The target is a DUF2922 domain-containing protein from Bacillaceae.

Target sequence: MKTLELIFLNEMGRQAKLVVDEPREDVTEAEITSAMDAIIASGVFTTNGGNYVTKHSAKVIERTETVFEMAE

Starting nanobody (numbered sequentially, not by an antibody scheme): QVQLVESGGGLVQAGGSLRLSCAASGSDSFLVIMGWYRQAPGKERELVAAILSERHVQYADSVKGRFTISRDNAKNTVYLQMNSLKPEDTAVYYCNFLAVGRDDGRVRPPDYWGKGTPVTVSS

Predicted complex (target, then binder):
Amino acid sequence: MKTLELIFLNEMGRQAKLVVDEPREDVTEAEITSAMDAIIASGVFTTNGGNYVTKHSAKVIERTETVFEMAE
Amino acid sequence: QVQLVESGGGLVQAGGSLRLSCAASGSDSFLVIMGWYRQAPGKERELVAAILSERHVQYADSVKGRFTISRDNAKNTVYLQMNSLKPEDTAVYYCNFLAVGRDDGRVRPPDYWGKGTPVTVSS
């Protein structure tokens, strides 16, 4: 399972992130930059430290799990 | 490009429930924020709820605990479950998609709005 983390600075200068599950495999830096700019401009999401105002970074994280079922 | 179809509005008594849905077609965006707004007569349109994912939702204070936004990515559909409805919830409800795709080159993606579905809550 892959996730894309979009990391912003809020109005207090603190990091805050939005997480996108299962991002498109061929997503580009340009598309990510455009998405983060659109999120800032929209003002839809807010944090305890205010709205998102600055793009900080973005990263793709891949997580794999192996489950061991413990029957009773 | 993107066409939005809203449904689920109507007349309901206070304390009742409604579920709104809004399906989109024609989108190839990599990221979509789906939302519901409402506009009562004589008032400005206000955000009711928005969703990027199950982990990232936003609600207006006036609806927290009563309304739940959700999405079905396979159907490209956003839902608004409205419980414990009050007369002050009476409004036209609009769905909105903020979509980001590779194909238009814009710094800011275009917004898409539905035509609205009226909700009336009687006392």
């Amino acid at each position: 399972m892959k996730t894309l983390e979009l990391i912003f600075l809020n109005e207090m200068g603190r990091q805050a992130k939005l997480v996108v599950d299962e991002p498109r495999e061929d997503v580009t830096e340009a598309e990510i930059t455009s998405a983060m700019d659109a999120i800032i401009a929209s003002g839809v999401f807010t944090t305890n430290g205010g709205n998102y105002v600055t793009k900080h970074s973005a990263k793709v994280i891949e997580r794999t799990e192996t489950v061991f079922e413990m029957a009773e | 490009q993107v066409q939005l179809v809203e449904s689920g509005g109507g007349l309901v008594q206070a304390g009742g429930s409604l579920r709104l849905s809004c399906a989109a077609s024609g989108s190839d965006s990599f990221l979509v924020i789906m939302g519901w707004y409402r506009q009562a007569p004589g008032k400005e349109r206000e955000l009711v709820a928005a969703i990027l994912s199950e982990r990232h939702v936003q609600y207006a204070d006036s609806v927290k605990g009563r309304f739940t936004i959700s999405r079905d990515n396979a159907k490209n559909t956003v839902y608004l479950q409205m419980n414990s409805l009050k007369p002050e919830d009476t409004a036209v409800y609009y769905c909105n998609f903020l979509a980001v795709g590779r194909d238009d080159g814009r710094v800011r993606p275009p917004d898409y709005w539905g035509k609205g579905t009226p909700v009336t809550v009687s006392s």

All structures here are computed, and every effect on binding is a prediction that no experiment has checked.

## Design 1: Gln58→Asn

With Gln58→Asn, predicted binding comes out about equal to the incumbent, which is the starting nanobody. In CDR2, Gln58 lies against the target's Val44 and Phe45 and hydrogen-bonds to the backbone of Thr46. The shorter Asn keeps the Phe45 contact and bonds to the Val44 backbone instead, so either amide seems to suit this loop. Gln58 stays.

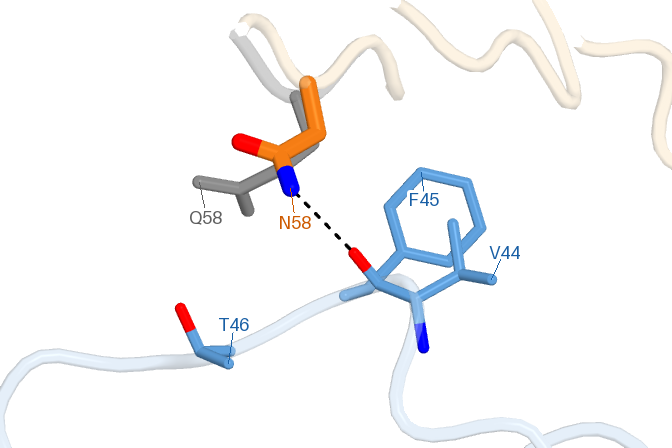
Gln58→Asn beside target Val44, Phe45 and Thr46, with the old side chain gray, the new one orange and the target's residues blue. Only one of the repeated predictions is pictured each time, with dashes for its possible hydrogen bonds; a bond that most other predictions lack is treated as absent in the text.

## Design 2: Arg102→Lys

If Arg102→Lys is made, binding is likely to be comparable. Arg102, in CDR3, forms a salt bridge with target Asp26 but also sits near the positive Arg24. Lys makes no lasting contact, and losing an attraction along with a repulsion may roughly cancel. The edit is not kept.

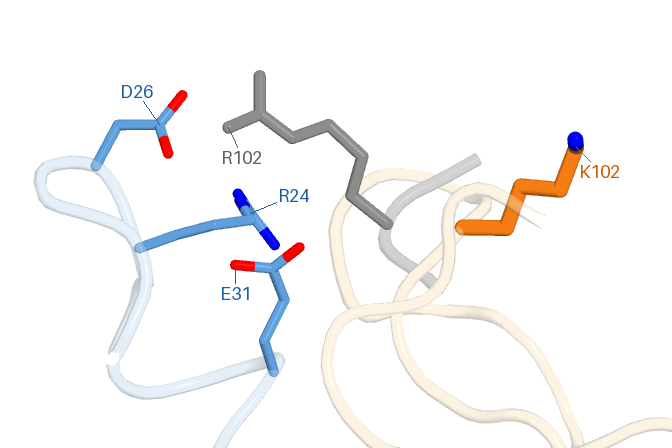
Arg102→Lys with target Arg24, Asp26 and Glu31.

## Design 3: Ser53→Ile

The Ser53→Ile variant is predicted to bind far less tightly than the incumbent. Ser53, in CDR2, hydrogen-bonds to the backbone of Val19 in a target strand. With Ile, the binder cannot be placed reliably on the target, plausibly because a bulky, branched side chain with no hydroxyl fits poorly against that backbone. Ser53 stays.

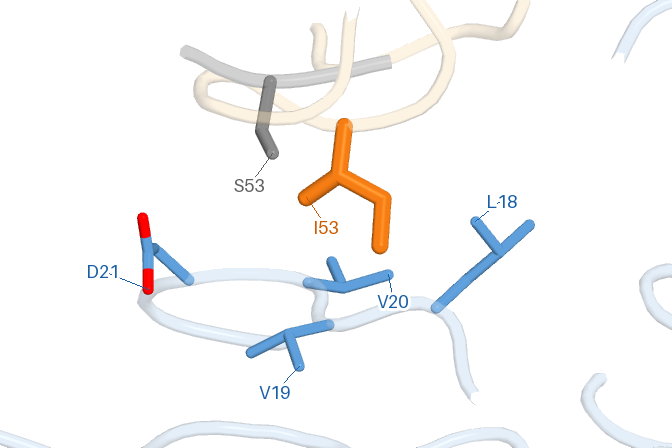
Ser53→Ile, laid onto the earlier design's pose, with target Leu18, Val19, Val20 and Asp21.

## Design 4: Arg108→Tyr

With Arg108→Tyr, predicted binding comes out stronger than for the incumbent. Neither side chain at this CDR3 position holds a contact with the target, so contacts do not explain the gain. An effect on the loop's shape or charge is possible. This design becomes the incumbent.

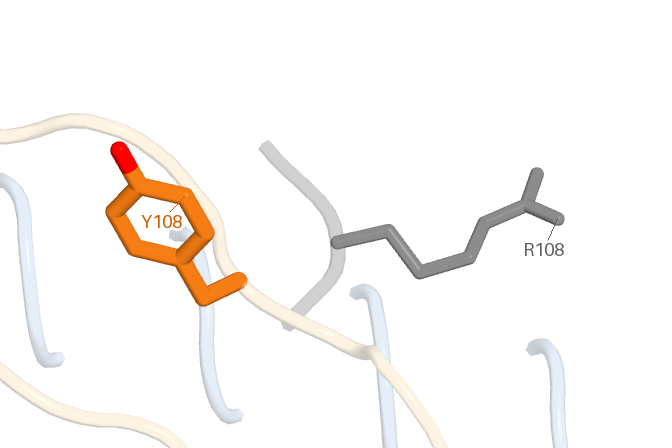
Arg108→Tyr, with the old binder laid onto the new pose and no target residue close enough to draw.

## Design 5: His56→Leu + Val100→Trp

If His56→Leu + Val100→Trp is made, binding is likely to be much poorer. His56, in CDR2, rests on target Leu18 and Val19 and hydrogen-bonds to the Val19 backbone, while Val100, in CDR3, meets Ser34 and Ala35 of the target helix. The variant has no reliable modeled pose. Leu lacks a polar group and Trp may crowd the helix, but either could be responsible. Both are dropped.

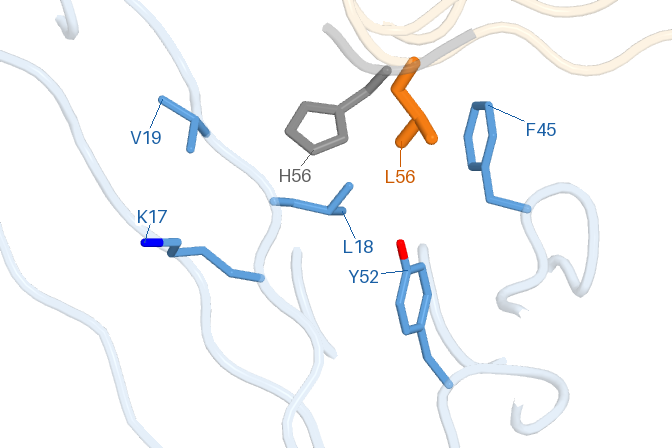
His56→Leu with target Lys17, Leu18, Val19, Phe45 and Tyr52.

## Design 6: Phe30→Leu + Arg102→Asn

The Phe30→Leu + Arg102→Asn variant is predicted to bind less tightly than the incumbent. Phe30, in CDR1, covers a largely hydrophobic patch of target Leu4, Val27, Glu31, Ile32 and Ala35, and Leu no longer reaches Ala35. Asn102 gives up the salt bridge to target Asp26 and only grazes Glu31. Either loss could matter, and neither edit is kept.

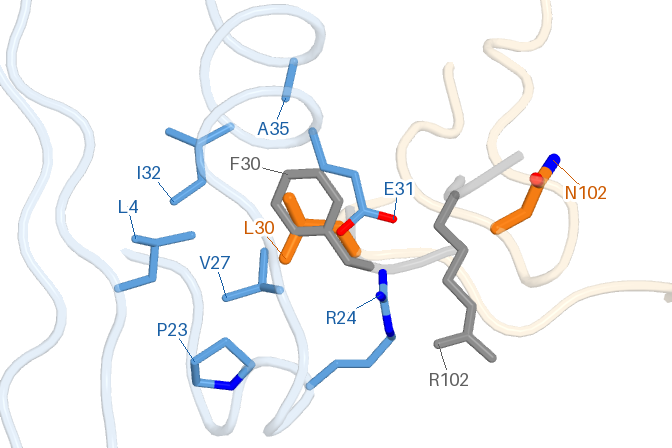
Phe30→Leu + Arg102→Asn with target Leu4, Arg24, Val27, Glu31, Ile32 and Ala35.

## Design 7: Phe30→Ala

With Phe30→Ala, predicted binding comes out weaker than for the incumbent. Of the patch under the ring, Ala reaches only target Glu31. The binder's Leu31 and Leu52 pick up target Val20, but its Gln58 loses the bond to the Thr46 backbone. The new contacts apparently do not make up for the losses, and the incumbent stands.

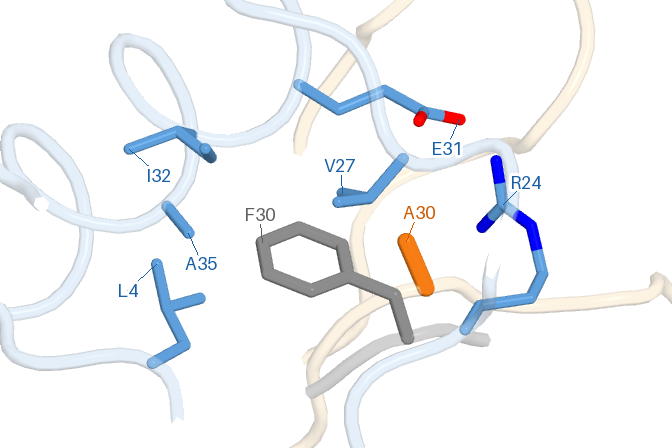
Phe30→Ala with target Leu4, Val27, Glu31, Ile32 and Ala35.

## Design 8: Gln58→Tyr

If Gln58→Tyr is made, binding is likely to be poorer. Tyr only brushes target Val44 and Phe45 and loses the hydrogen bond to the Thr46 backbone. Since Asn is tolerated here, this loop seems to prefer an amide that can bond to its backbone over a large ring. Gln58 stays.

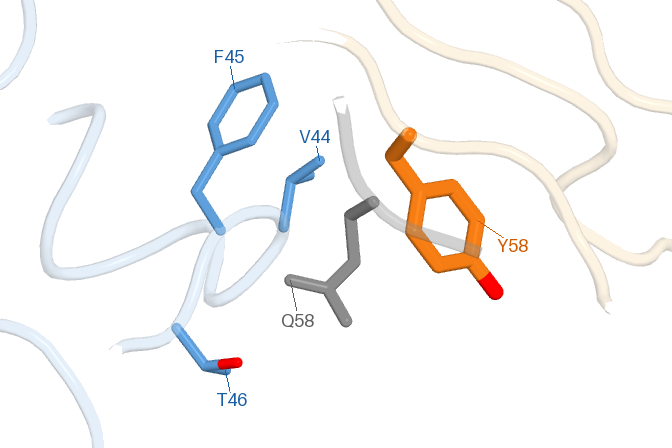
Gln58→Tyr with target Val44, Phe45 and Thr46.

## Design 9: Phe30→Arg + Gly105→Phe

The Phe30→Arg + Gly105→Phe variant is predicted to bind far less tightly than the incumbent, and its placement on the target is uncertain. Arg brings a charge to the hydrophobic patch under Phe30. Gly105, in CDR3, skims target Ala30 and Ser34, where a ring may not fit. The two effects cannot be separated, and both edits are dropped.

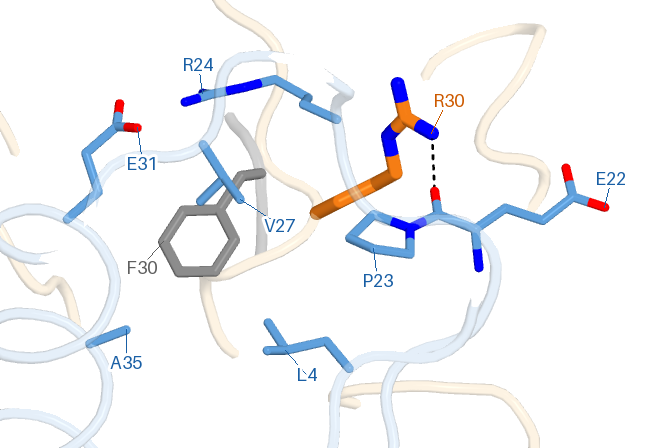
Phe30→Arg with target Leu4, Arg24, Val27, Glu31 and Ala35.

## Design 10: Phe30→Met

With Phe30→Met, predicted binding comes out weaker than for the incumbent. Met keeps only target Val27 from the ring's patch, and the binder's Gln58 again loses its bond to the Thr46 backbone. Being hydrophobic is apparently not enough to replace Phe in this setting. The incumbent stands.

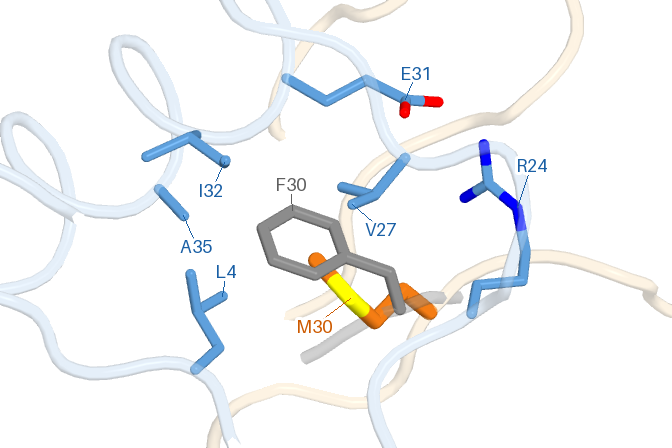
Phe30→Met with target Leu4, Val27, Glu31, Ile32 and Ala35.

## Design 11: Phe30→Ala + His56→Ser

If Phe30→Ala + His56→Ser is made, binding is likely to be better. The binder's Ala30 leaves the hydrophobic patch and touches target Arg24. Ser56 keeps the Leu18 contact and the bond to the Val19 backbone. Nearby in CDR2, Ser53 also bonds to that backbone, Leu52 trades target Phe45 for Val20, and Gln58 adds a hydrogen bond to Thr46.

Phe30→Ala alone is unfavorable on the same incumbent, so His56→Ser makes the difference, perhaps by letting CDR2 settle closer to the strand. Whether Ser56 needs Ala30 is untested. Both edits are carried forward.

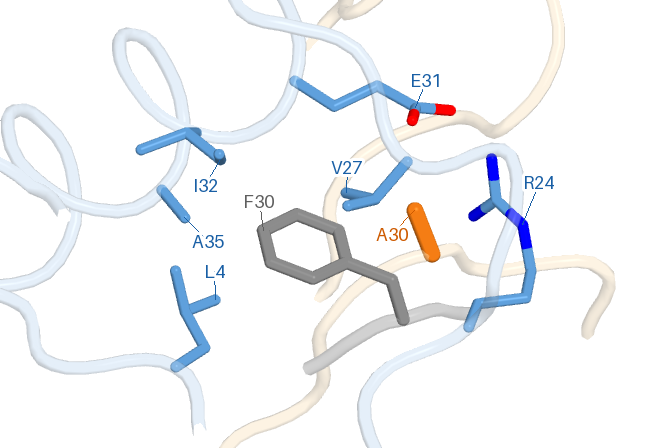
Phe30→Ala with target Leu4, Arg24, Val27, Glu31, Ile32 and Ala35.

## Design 12: Met34→Gly + Gln58→Glu

The Met34→Gly + Gln58→Glu variant is predicted to bind far less tightly than the incumbent. Glu58 still meets target Phe45 and Thr46 but loses the bond to the Thr46 backbone, possibly because a carboxylate cannot donate one. Position 34 of CDR1 stays clear of the target, though Met there usually faces the nanobody's core and Gly could loosen the fold. Either may contribute, and neither is kept.

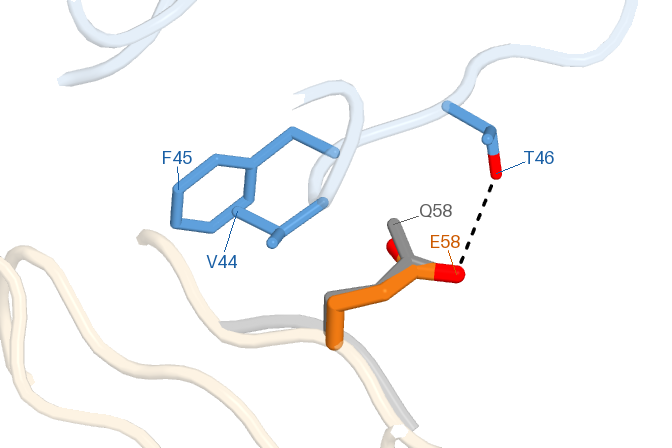
Gln58→Glu with target Val44, Phe45 and Thr46.

## Design 13: Leu31→Ile

With Leu31→Ile, predicted binding comes out stronger than for the incumbent. Both side chains at this CDR1 position lie against Ile32 and Ala35 of the target helix, and the binder's Arg55 loses its contact with target Val19. These contacts do not account for the gain, though the β-branched Ile may fit more snugly. Ile31 is carried forward.

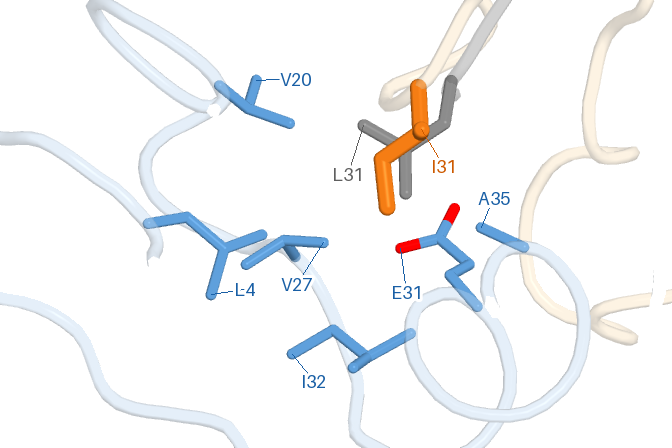
Leu31→Ile with target Leu4, Val20, Ile32 and Ala35.

## Design 14: Ser53→Asp + Asp104→Glu

If Ser53→Asp + Asp104→Glu is made, binding is likely to be much poorer. Asp53 touches target Val19 and Val20 and swaps the Val19 backbone bond for one to the Asp21 backbone, putting its negative charge near that of Asp21. In CDR3, Glu104 just reaches target Ala30 and Ser34, where Asp had no lasting contact. Repulsion is a plausible cause, although Asp53 is not tested alone. Both are dropped.

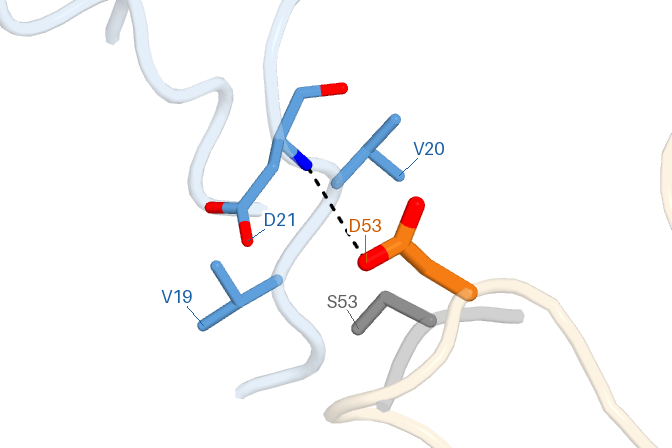
Ser53→Asp with target Val19, Val20 and Asp21.

## Design 15: Ile33→Val

The Ile33→Val variant is predicted to bind about as tightly as the incumbent. In CDR1, Val keeps the contacts that Ile makes with target Ile39 and Phe45, so a slightly smaller branched side chain seems sufficient for this hydrophobic spot. Ile33 stays.

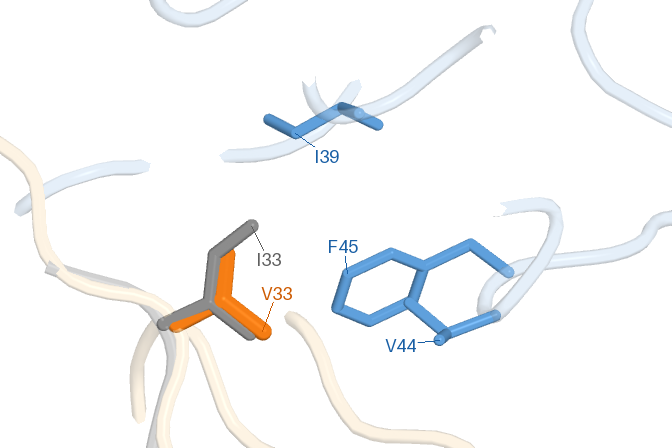
Ile33→Val with target Ile39, Val44 and Phe45.

## Design 16: Ile31→Leu + Ser56→Asn

With Ile31→Leu + Ser56→Asn, predicted binding comes out far weaker than for the incumbent. The binder's Leu31 keeps target Ala35 but exchanges Ile32 for Val20. Asn56 retains the Leu18 contact and the Val19 backbone bond, so contacts say little about the size of the drop. It exceeds the earlier gain from Ile31, which suggests that the larger Asn also costs something. Neither edit is kept.

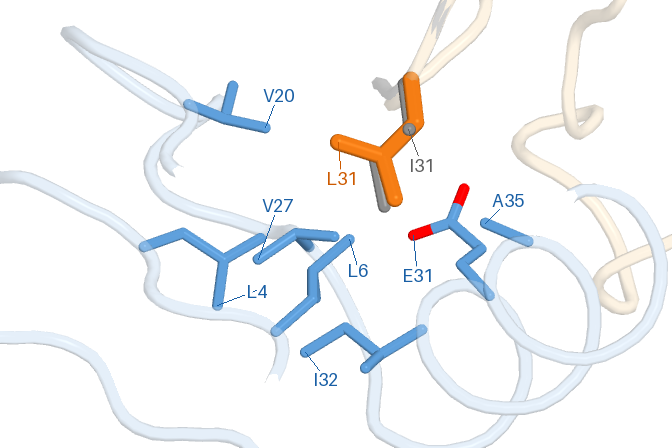
Ile31→Leu with target Leu4, Val20, Ile32 and Ala35.

## Design 17: Pro110→Gly + Asp111→Asn

If Pro110→Gly + Asp111→Asn is made, binding is likely to be better. Neither CDR3 position engages the target before or after. However, the binder's Arg102 stops leaning on target Arg24, gains hydrogen bonds with the Asp26 backbone and Glu31, and lies against Thr28, while its Gly105 loses a bond to target Ser34. The pair may let the loop reseat itself, though neither edit can be credited alone. Both are carried forward.

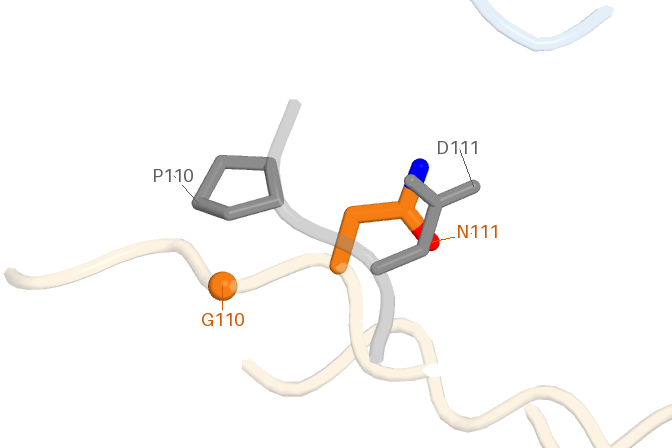
Pro110→Gly + Asp111→Asn, with the old binder laid onto the new pose and no target residue close enough to draw.

## Design 18: Ser56→Phe

The Ser56→Phe variant is predicted to bind far less tightly than the incumbent. Phe spreads over target Lys17, Leu18 and Val19 but cannot make the side-chain bond to the Val19 backbone. The binder's Leu52 also loses Val19, and its framework Leu47 loses target Val44. A small polar residue seems to suit this strand better than added hydrophobic bulk. Ser56 stays.

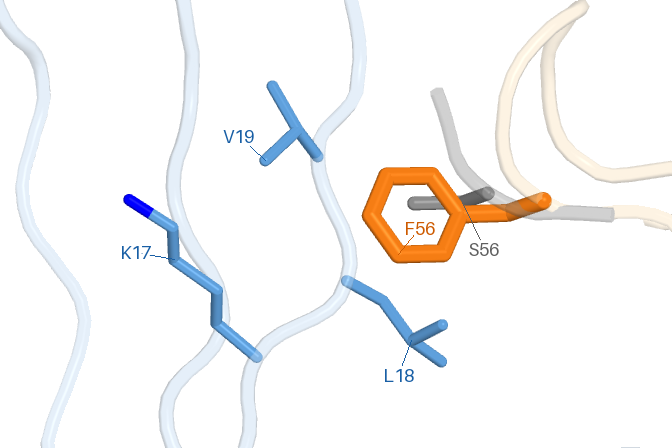
Ser56→Phe with target Lys17, Leu18 and Val19.

## Design 19: Glu54→Tyr + Gly101→His

With Glu54→Tyr + Gly101→His, predicted binding comes out about equal to the incumbent. In CDR2, Tyr54 rests against target Asp21, which Glu only grazes. In CDR3, His101 loses the faint contact of Gly with target Glu31, and the Arg102 backbone loses its bond to that residue. Small gains and losses may offset each other, and the incumbent stands.

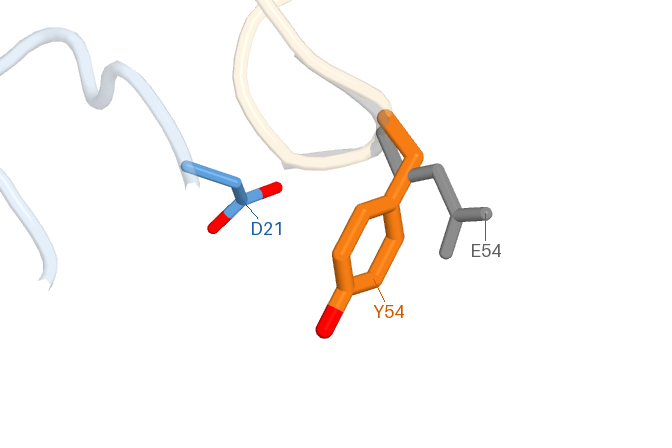
Glu54→Tyr with target Asp21.

## The resulting nanobody

The best overall is design 17, which carries Phe30→Ala + Leu31→Ile + His56→Ser + Arg108→Tyr + Pro110→Gly + Asp111→Asn. It is predicted to bind far more strongly than the starting nanobody, with a confidently modeled interface.

Final sequence: QVQLVESGGGLVQAGGSLRLSCAASGSDSAIVIMGWYRQAPGKERELVAAILSERSVQYADSVKGRFTISRDNAKNTVYLQMNSLKPEDTAVYYCNFLAVGRDDGRVYPGNYWGKGTPVTVSS

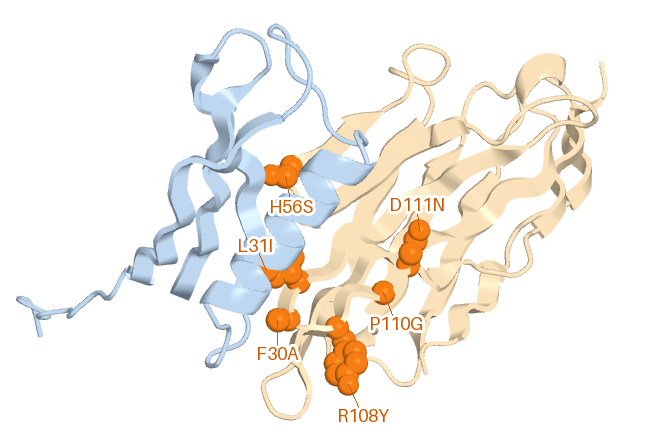
The whole final complex, with the target pale blue, the binder pale orange and side chains that differ from the start as orange spheres.

## What this target wants

Along the target strand from Leu18 to Asp21, the predictions favor small hydrogen-bonding side chains at binder positions 53 and 56, where serines bond to the Val19 backbone. Beside them, the binder's Leu52 supplies hydrophobic contact and its Arg55 pairs with Asp21. At the target's Val44–Thr46 loop, they favor an amide at position 58.

The target helix and nearby Phe45 take aliphatic side chains: Ile at binder position 31 and Ile or Val at 33, supported by Leu98, Val100 and Val107. The binder's Arg102 ends up bridging target Asp26 and Glu31, although Lys is comparable in the starting nanobody. At binder position 30, Phe fares best alongside His56, but Ala serves with Ser56. CDR3 positions outside the interface also influence predicted binding.

The predictions argue against bulky hydrophobic residues at binder positions 53 and 56 and against Tyr at 58. On the weaker evidence of paired edits, they also disfavor acids at 53 and 58, Asn at 56, Arg at 30, Gly at 34 and large rings at 100 and 105.